The binder covered a patch of its target, a 3-keto-disaccharide hydrolase domain-containing protein from Mucilaginibacter, where a short helix with exposed aromatic and charged side chains lay among largely polar loops.

Target sequence: MKSKIFISTTILVFLFGSTNAFSQQHVVSYDLSKLLSAHLLSISNREATVLPGHEKNGIMLSAKDDDGVAWINGITFTNGIIELDIRGKNVDQQSFLGVAFHLVDAKTLDAVYFRPFNFLSADSVHRIHMVQYVSHPQYPWFVLRDKFNAQYEKEITSPPDPNQWFHVRIEVQYPQITVFINGRKTPCLSVKQLNDRKSGKLGLWVGNGSGGAFANLKVTFLK

Starting minibinder, 88 residues: MKELNRLIDLAVEEFKKAYEEESERKKRRTGSGEKLNRSEARKLFVKFLDRMIEEFGIEEPADEYYFVFSLYRKSMKAVFPEVKYFNS

A model of the two together, with the target as the first chain:
């Protein structure tokens, strides 16, 4: 009769499920070359190719007039962490690249992007334009620079080589957006999102006249 | 779209007028003979843009994107024809 009263031990082993945020997060590592080959990217105003020699299993977006995007089909990003490697070039006004998120379409989106051509600039004014947040269509860079000078773009201390890969981490907890590079503990940009879009598509973004290379996309999806 | 392009072309001509007027004010204020530089012209453009969006009733996001970026590039090119790019 002693072993049948052991039912109370089952209750004592029960863990409360409300305390573990890890049980509700979802981490996905994307092979961008495989997404491209499988036609799982929607591409607007760019041509995408696998990098030569399958470098990093990454892709290149071509340069064209106007902005371009490549977003991942079938996902919705709300809050979370976006990590990737990017490589631009040191060519004045021809290297704008980063991430689009909370995207509705190719022209209605939020983006964090970099200007590698400013990383080594001798002009102190140009150096404050290294990393940028924008909210299209209402808040393009020229509106933000005039109306909110130095609030949505910033100098990066000890910037990466403009012609080499660097790692980007973007933490999104609506409305907060916090940007880090190369595993640094201090953010290079910290802003609040300038609209009420709390979710949407997630992709790669390039600016007017610009292309670039992208690899090692890893996304942590949070509620 | 033909209508939005016509509004853009009209707005470009209005911006050119505003640029010349403000450049004349700058010349009188400074005595230098210099027109607005690119930074000053961009500041003038942003004030001008707000007025154009309101006056033309640009409300749809896709129309706003097209209007804003087309107007910016055309307006800046019109007053700085030697400049190749008007990116940030």
């Amino acid at each position: 009769m002693k072993s049948k009263i052991f039912i109370s031990t089952t209750i004592l082993v029960f863990l409360f499920g409300s305390t573990n945020a890890f049980s509700q997060q979802h981490v996905v590592s994307y092979d961008l070359s495989k997404l491209l080959s499988a036609h799982l990217l929607s591409i607007s105003n760019r041509e995408a190719t696998v990098l030569p020699g399958h470098e990093k299993n990454g892709i290149m977006l071509s340069a064209k007039d106007d902005d371009g995007v490549a977003w991942i089909n079938g996902i919705t990003f709300t809050n979370g962490i976006i990590e990737l490697d990017i490589r631009g070039k040191n060519v004045d006004q021809q290297s704008f690249l980063g991430v689009a998120f909370h995207l509705v379409d190719a022209k209605t989106l939020d983006a964090v992007y970099f200007r590698p051509f400013n990383f080594l600039s001798a002009d102190s004014v140009h150096r404050i334009h290294m990393v940028q947040y924008v909210s299209h269509p209402q808040y393009p860079w020229f509106v933000l620079r005039d109306k909110f000078n130095a609030q949505y773009e910033k100098e990066i201390t000890s910037p990466p080589d403009p012609n080499q890969w660097f790692h980007v981490r973007i933490e999104v907890q609506y409305p907060q957006i916090t940007v880090f590079i190369n595993g640094r503990k201090t953010p290079c940009l910290s802003v609040k999102q300038l609209n009420d879009r709390k979710s949407g598509k997630l992709g790669l973004w390039v600016g007017n006249g610009s292309g670039g290379a992208f690899a090692n996309l890893k996304v942590t999806f949070l509620k | 779209m033909k209508e939005l392009n016509r509004l853009i072309d009209l707005a470009v001509e209005e911006f050119k007028k505003a640029y010349e007027e403000e450049s004349e004010r700058k010349k009188r204020r400074t005595g230098s003979g210099e027109k607005l530089n690119r930074s000053e012209a961009r500041k003038l453009f942003v004030k001008f843009l707000d007025r154009m969006i309101e006056e033309f009733g640009i409300e749809e996001p896709a129309d706003e994107y097209y209007f804003v970026f087309s107007l910016y590039r055309k307006s800046m090119k019109a007053v700085f024809p030697e400049v190749k790019y008007f990116n940030s």

The binder's second and third helices met the target around W141 and F142, while its C-terminal tail lay against the target's Q93 and N208. All structures and binding changes here came from prediction, not measurement. Each mutant carried substitutions in the parent sequence, the best binder up to that point.

For the mutant with V46->L and F86->D, the prediction was much weaker binding. In helix 2, V46 had touched the target's F142, D146 and K147; leucine traded F142 for V143, and the binder's R42 lost its hold on target W141 and F142. In the tail, D86 gained a backbone hydrogen bond to target Q93. Poorer coverage of the aromatic rings may have outweighed that gain, though the substitutions were not separated.

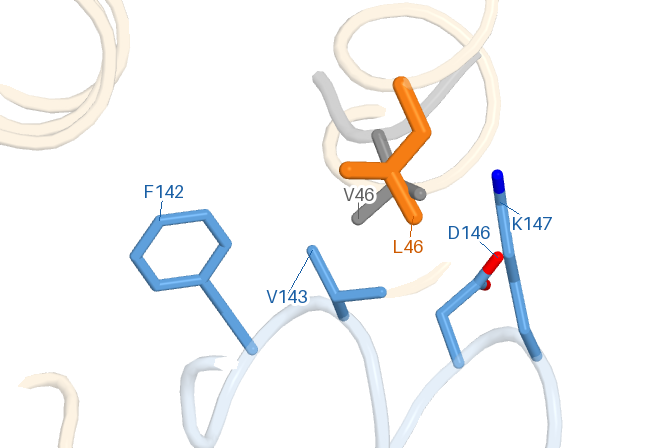
V46->L beside target F142, V143, D146 and K147, with the old side chain gray, the new one orange and target residues blue. These views use one predicted model apiece and draw its polar contacts as dashes; the description keeps to bonds found in a majority of the models.

The R42->H, Y65->E mutant was predicted to perform far worse than the parent sequence. R42 had rested on the target's W141 and F142, while Y65, in helix 3, hydrogen-bonded to target D67 and lay against K107, H136 and P137. Glutamate near an acidic loop might be repelled, but the complex could not be modelled reliably, leaving the cause open.

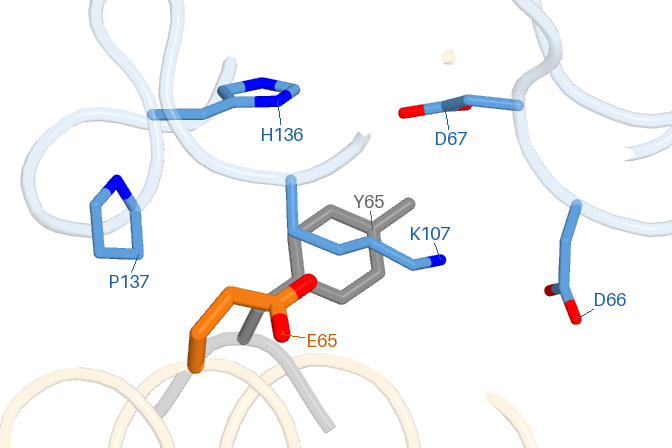
Y65->E near target D66, D67, K107, H136 and P137.

Combining L10->E with S88->D gave a stronger predicted binder. Position 10, in helix 1, made no lasting target contact before or after. At the C-terminus, serine had touched target W141, whereas aspartate formed a backbone hydrogen bond to Q93, a residue against which the binder's N87 no longer packed. The tail was the more obvious explanation, but neither substitution was tested alone. Both entered the parent sequence.

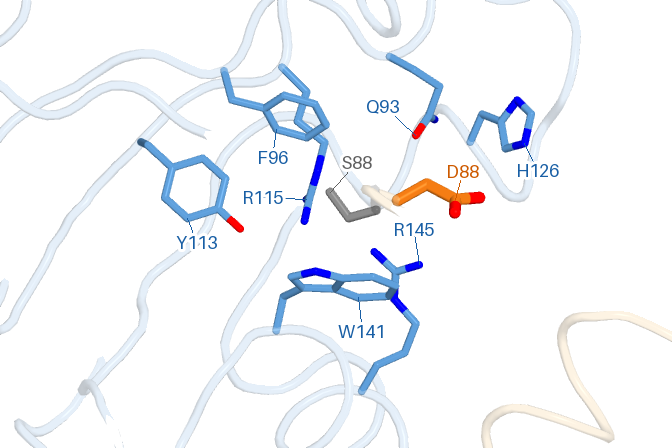
S88->D among target Q93, R115, W141 and their neighbours.

Much weaker binding was computed for F69->L with Y72->L. These helix 3 rings had together covered the target's H136, P140, W141 and F142. The mutant had no dependable modelled placement, perhaps because leucines, though hydrophobic, lack the broad flat faces that suit rings and prolines.

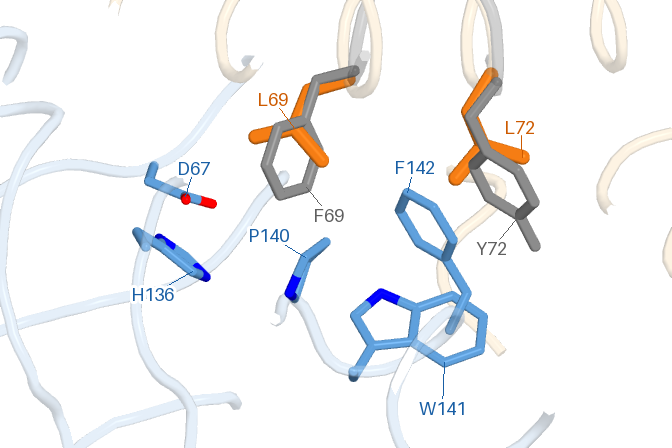
F69->L and Y72->L facing target H136, P140, W141 and F142.

Against the target, the D50->R, Y72->R mutant fared far worse than the parent sequence in prediction. In helix 2, D50 had formed a salt bridge with target K147; arginine put a positive charge beside that lysine instead. R72 still lay on target W141 and F142. The charge reversal was a plausible culprit, although losing the tyrosine could also have mattered.

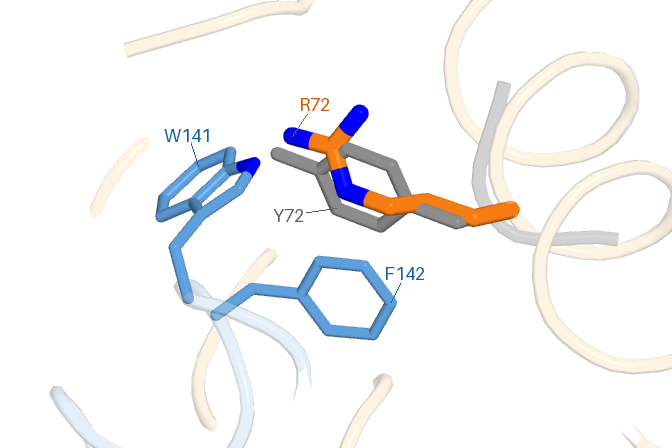
Y72->R against target W141 and F142.

F69->L alone made a much weaker predicted binder. Leucine reached the same target residues, H136, P140 and F142, but the binder's neighbouring Y65 lost contact with target H136 and its hydrogen bond to D67. New contacts elsewhere did not compensate. The phenylalanine ring probably supplied a fit that also kept its neighbours seated.

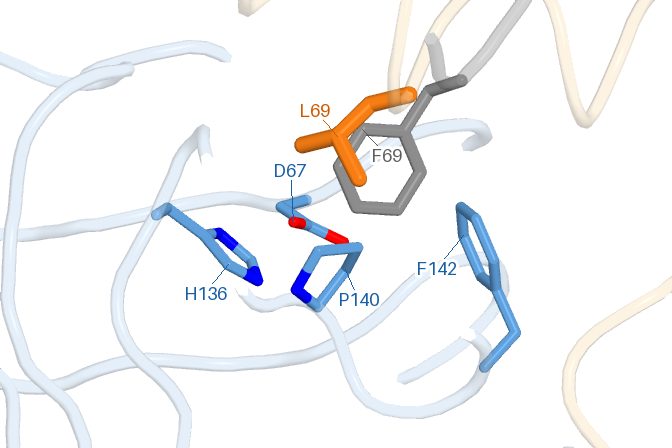
F69->L with target D67, H136, P140 and F142.

The calculation for V46->M gave much weaker binding. Valine had nestled against the target's F142, D146 and K147, and methionine yielded no trustworthy arrangement to compare. Together with the earlier leucine mutant, this suggested limited room for a longer side chain.

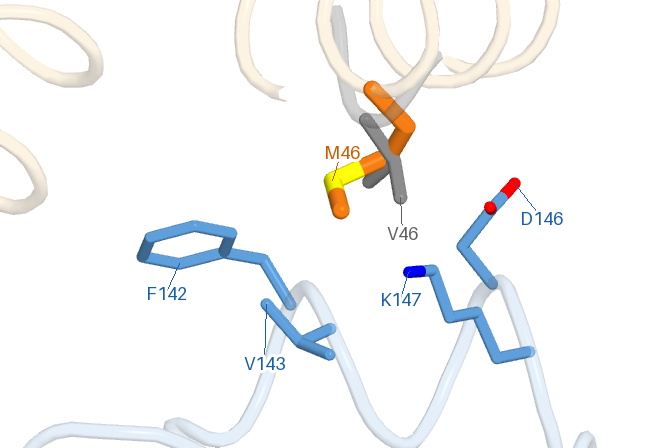
V46->M beside target F142, V143, D146 and K147.

The R73->E mutant was expected to perform far worse than the parent sequence. From helix 3, arginine had formed a salt bridge with target D66 and leaned on N208. Glutamate lost the bridge and only grazed N208, consistent with an acidic target loop favoring a positive partner.

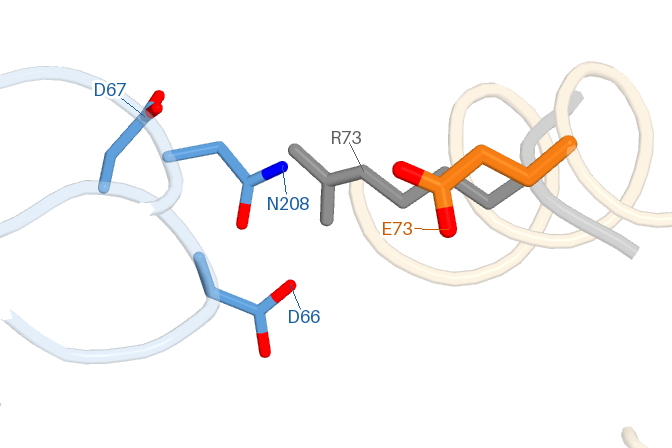
R73->E near target D66, D67 and N208.

D50->E produced a weaker predicted binder. Glutamate kept the salt bridge to target K147 and added packing against it, so the contacts did not explain the decline. Keeping the charge was evidently not enough.

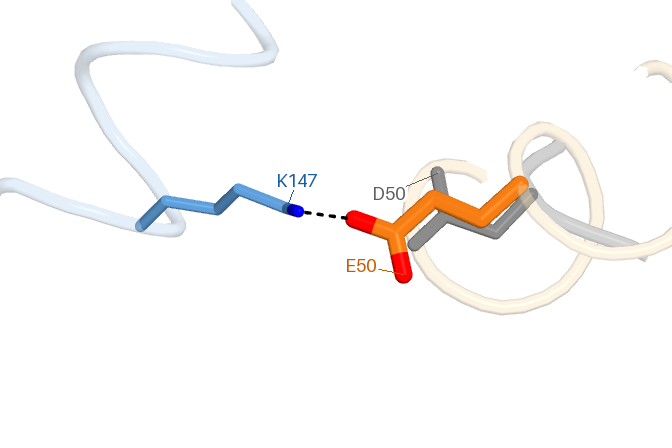
D50->E opposite target K147.

For K43->Y with E64->D, computed binding fell sharply. K43, in helix 2, had only brushed target D146 in this parent, and E64, in helix 3, had rested on P137. With no reliable model of the mutant complex, those modest contacts could not account for so large a loss.

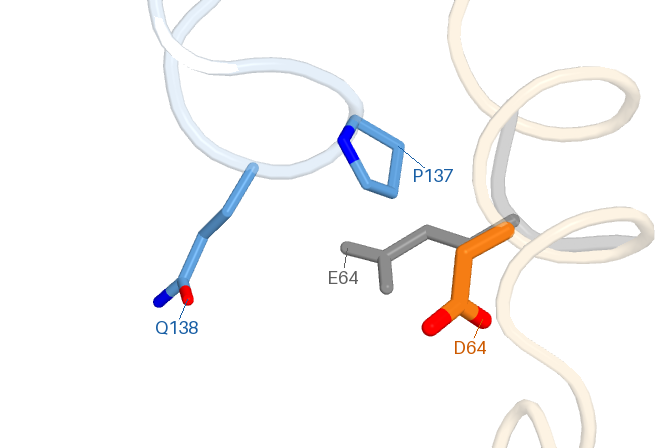
E64->D near target P137 and Q138.

The R42->N, Y72->W mutant did far worse than the parent sequence in the prediction. Asparagine hydrogen-bonded to the backbone of target F142 but gave up arginine's packing on W141 and F142. Tryptophan kept both of those contacts at position 72, while the binder's V46 lost F142. Either the shorter residue or the bulkier ring may have spoiled the fit.

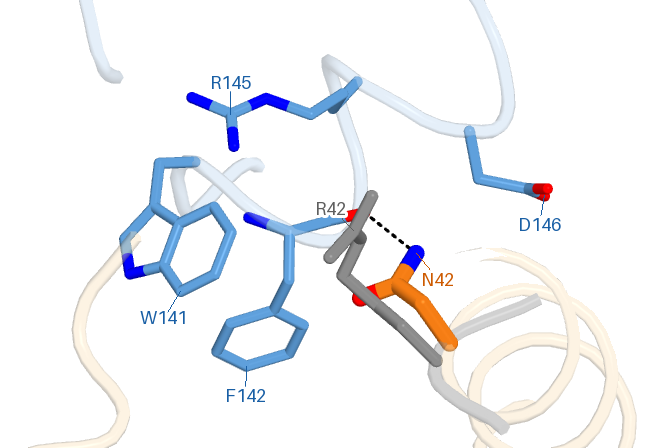
R42->N beside target W141, F142, R145 and D146.

N87->D was modelled as a stronger binder than the parent sequence. Aspartate gave up asparagine's hydrogen bonds to target N208 and sat near the like-charged D67, but it kept a backbone hydrogen bond to Q93, still packed on F96 and N208, and added W141. Nearby, the binder's Y85 gained a backbone hydrogen bond to target Q93, and D88 exchanged its backbone bond with Q93 for a side-chain one and gained a backbone bond to R115. A better seated tail probably outweighed the repulsion. N87->D was carried forward.

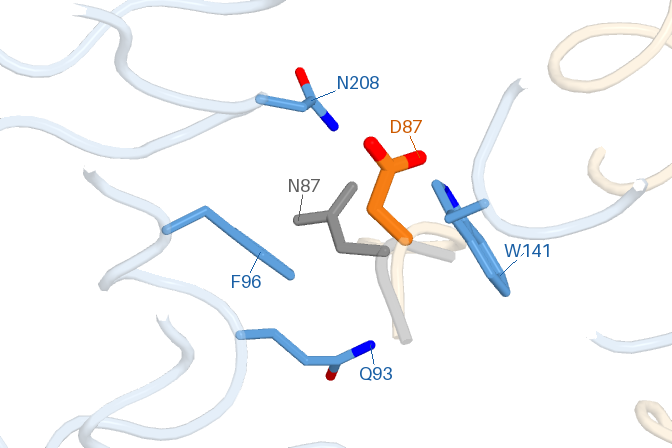
N87->D among target Q93, F96, W141 and N208.

Computed binding for V68->M was essentially unaltered. In helix 3, valine had touched target F142, and methionine reached P140 as well. The site seemed to accept the extra length without rewarding it, and the parent kept valine.

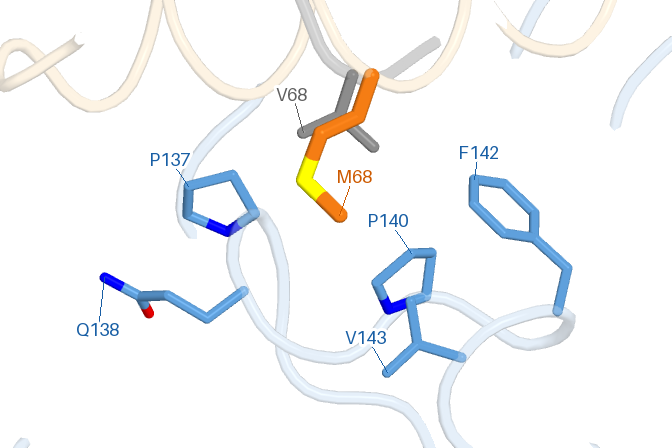
V68->M near target P140, F142 and their neighbours.

The L49->F, R73->K mutant was predicted to perform far worse than the parent sequence. In helix 2, leucine had skimmed target F142 and V143, whereas phenylalanine pressed on V143. Lysine kept the salt bridge to target D66 but lost arginine's packing on D66 and N208. The binder's P61, Y65 and Y85 each lost an interaction too, hinting at a shift that either substitution could have caused.

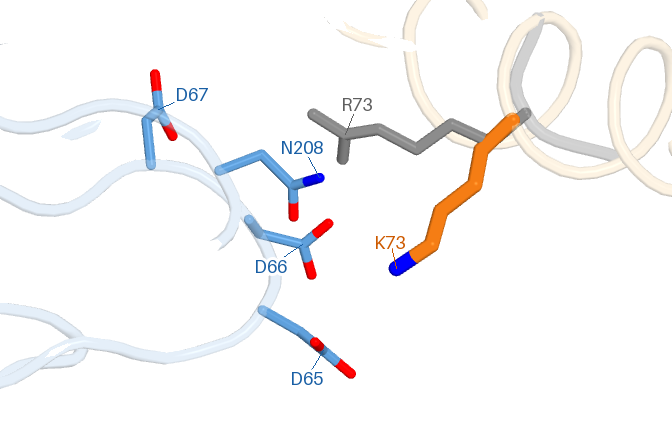
R73->K near target D65, D66, D67 and N208.

Pairing V68->M with R73->K gave a weaker predicted binder. Methionine now touched target P140 instead of F142, and lysine lost the D66 salt bridge and scarcely reached N208. Since V68->M alone had been neutral, suspicion fell on the lysine or on the combination.

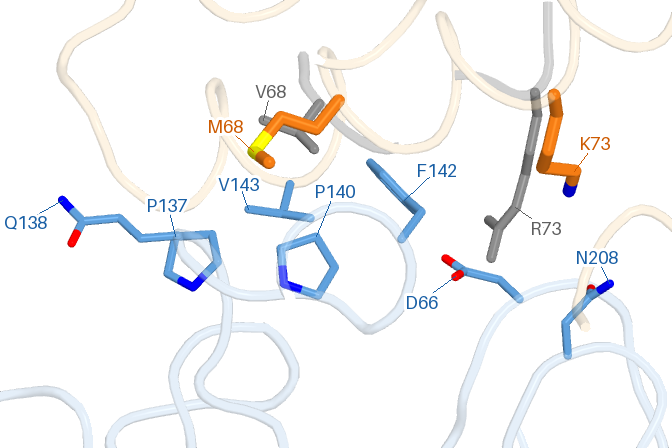
V68->M and R73->K with target D66, P140, F142, N208 and nearby residues.

Weaker binding was computed for F69->Q. Glutamine made only glancing contact with the target's H136, P140 and F142, where phenylalanine had packed. Both replacements therefore pointed to a need for the ring, although the contacts did not show why polar glutamine cost less than leucine.

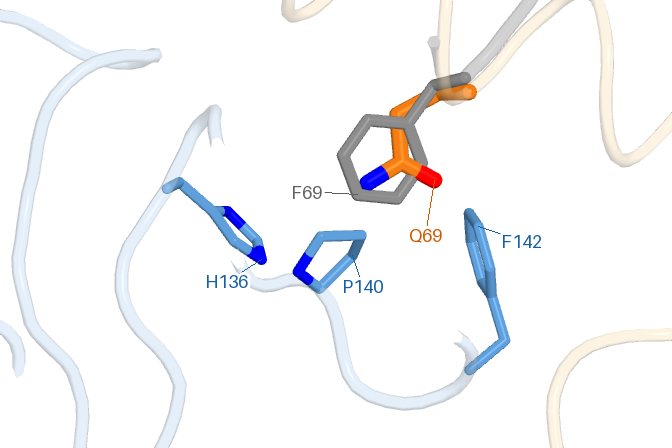
F69->Q facing target H136, P140 and F142.

The Y66->D mutant performed on par with the parent sequence in prediction. This helix 3 tyrosine had no consistent target contact; aspartate formed a salt bridge with target K107, while the binder's Y65 lost its hydrogen bond to the target's D66. Gain and loss may have cancelled, and the substitution was not kept.

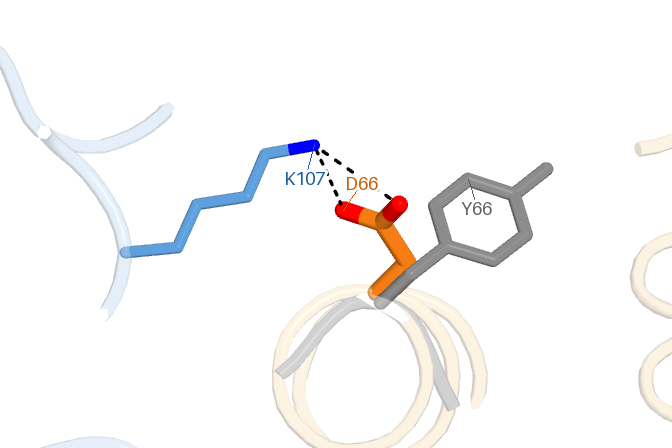
Y66->D opposite target K107.

On its own, R73->K was a weaker predicted binder than the parent sequence. Lysine retained the salt bridge to target D66 but not the packing on D66 and N208. The binder's P61 also left target P137, and Y65 lost its hydrogen bond to target D66. With the glutamate result, this suggested that both positive charge and arginine's long, flat-tipped shape mattered.

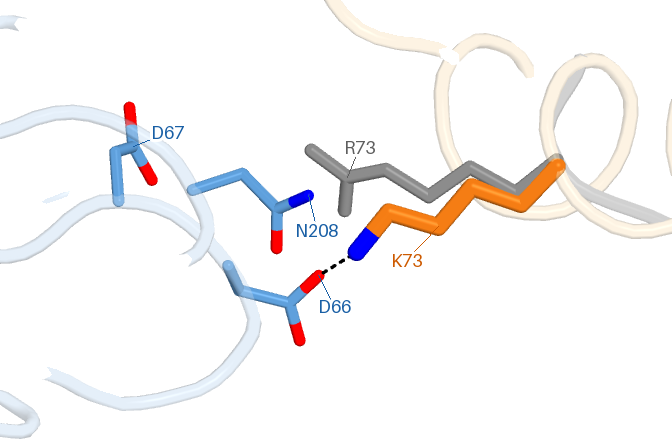
R73->K near target D66, D67 and N208.

The best design carried L10->E, N87->D and S88->D. It was predicted to bind better than the starting sequence, with a confidently modelled interface.

Final sequence: MKELNRLIDEAVEEFKKAYEEESERKKRRTGSGEKLNRSEARKLFVKFLDRMIEEFGIEEPADEYYFVFSLYRKSMKAVFPEVKYFDD

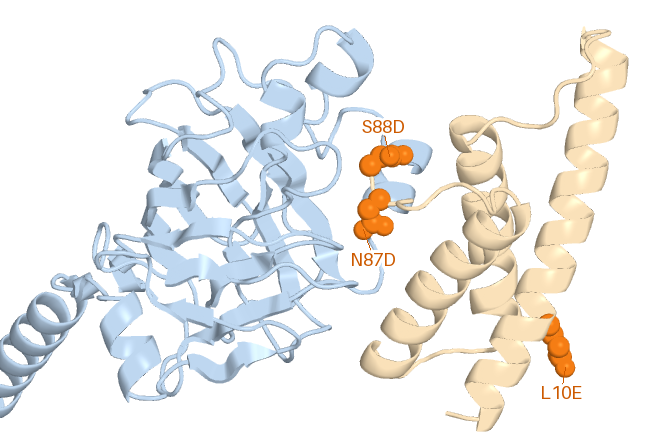
The final complex, with the target pale blue, the binder pale orange and side chains that differ from the start as orange spheres.

The predictions favored a binder that closely covered the target's H136, P137 and P140 to F142. That meant phenylalanine at binder position 69 and compact valine at 46, with 68 accepting valine or methionine. R42, Y65 and Y72 also looked worth keeping, although they were changed only in pairs. Around this core, the target's D66 preferred arginine at 73, and its K147 preferred aspartate at 50. The tail, facing target Q93, R115 and W141, did best with aspartate at 87 and 88, the evidence for 88 being shared with L10->E. The predictions argued against removing interface rings, lengthening position 46, reversing the charges at 50 and 73, and assuming that a same-charge replacement would fit equally well.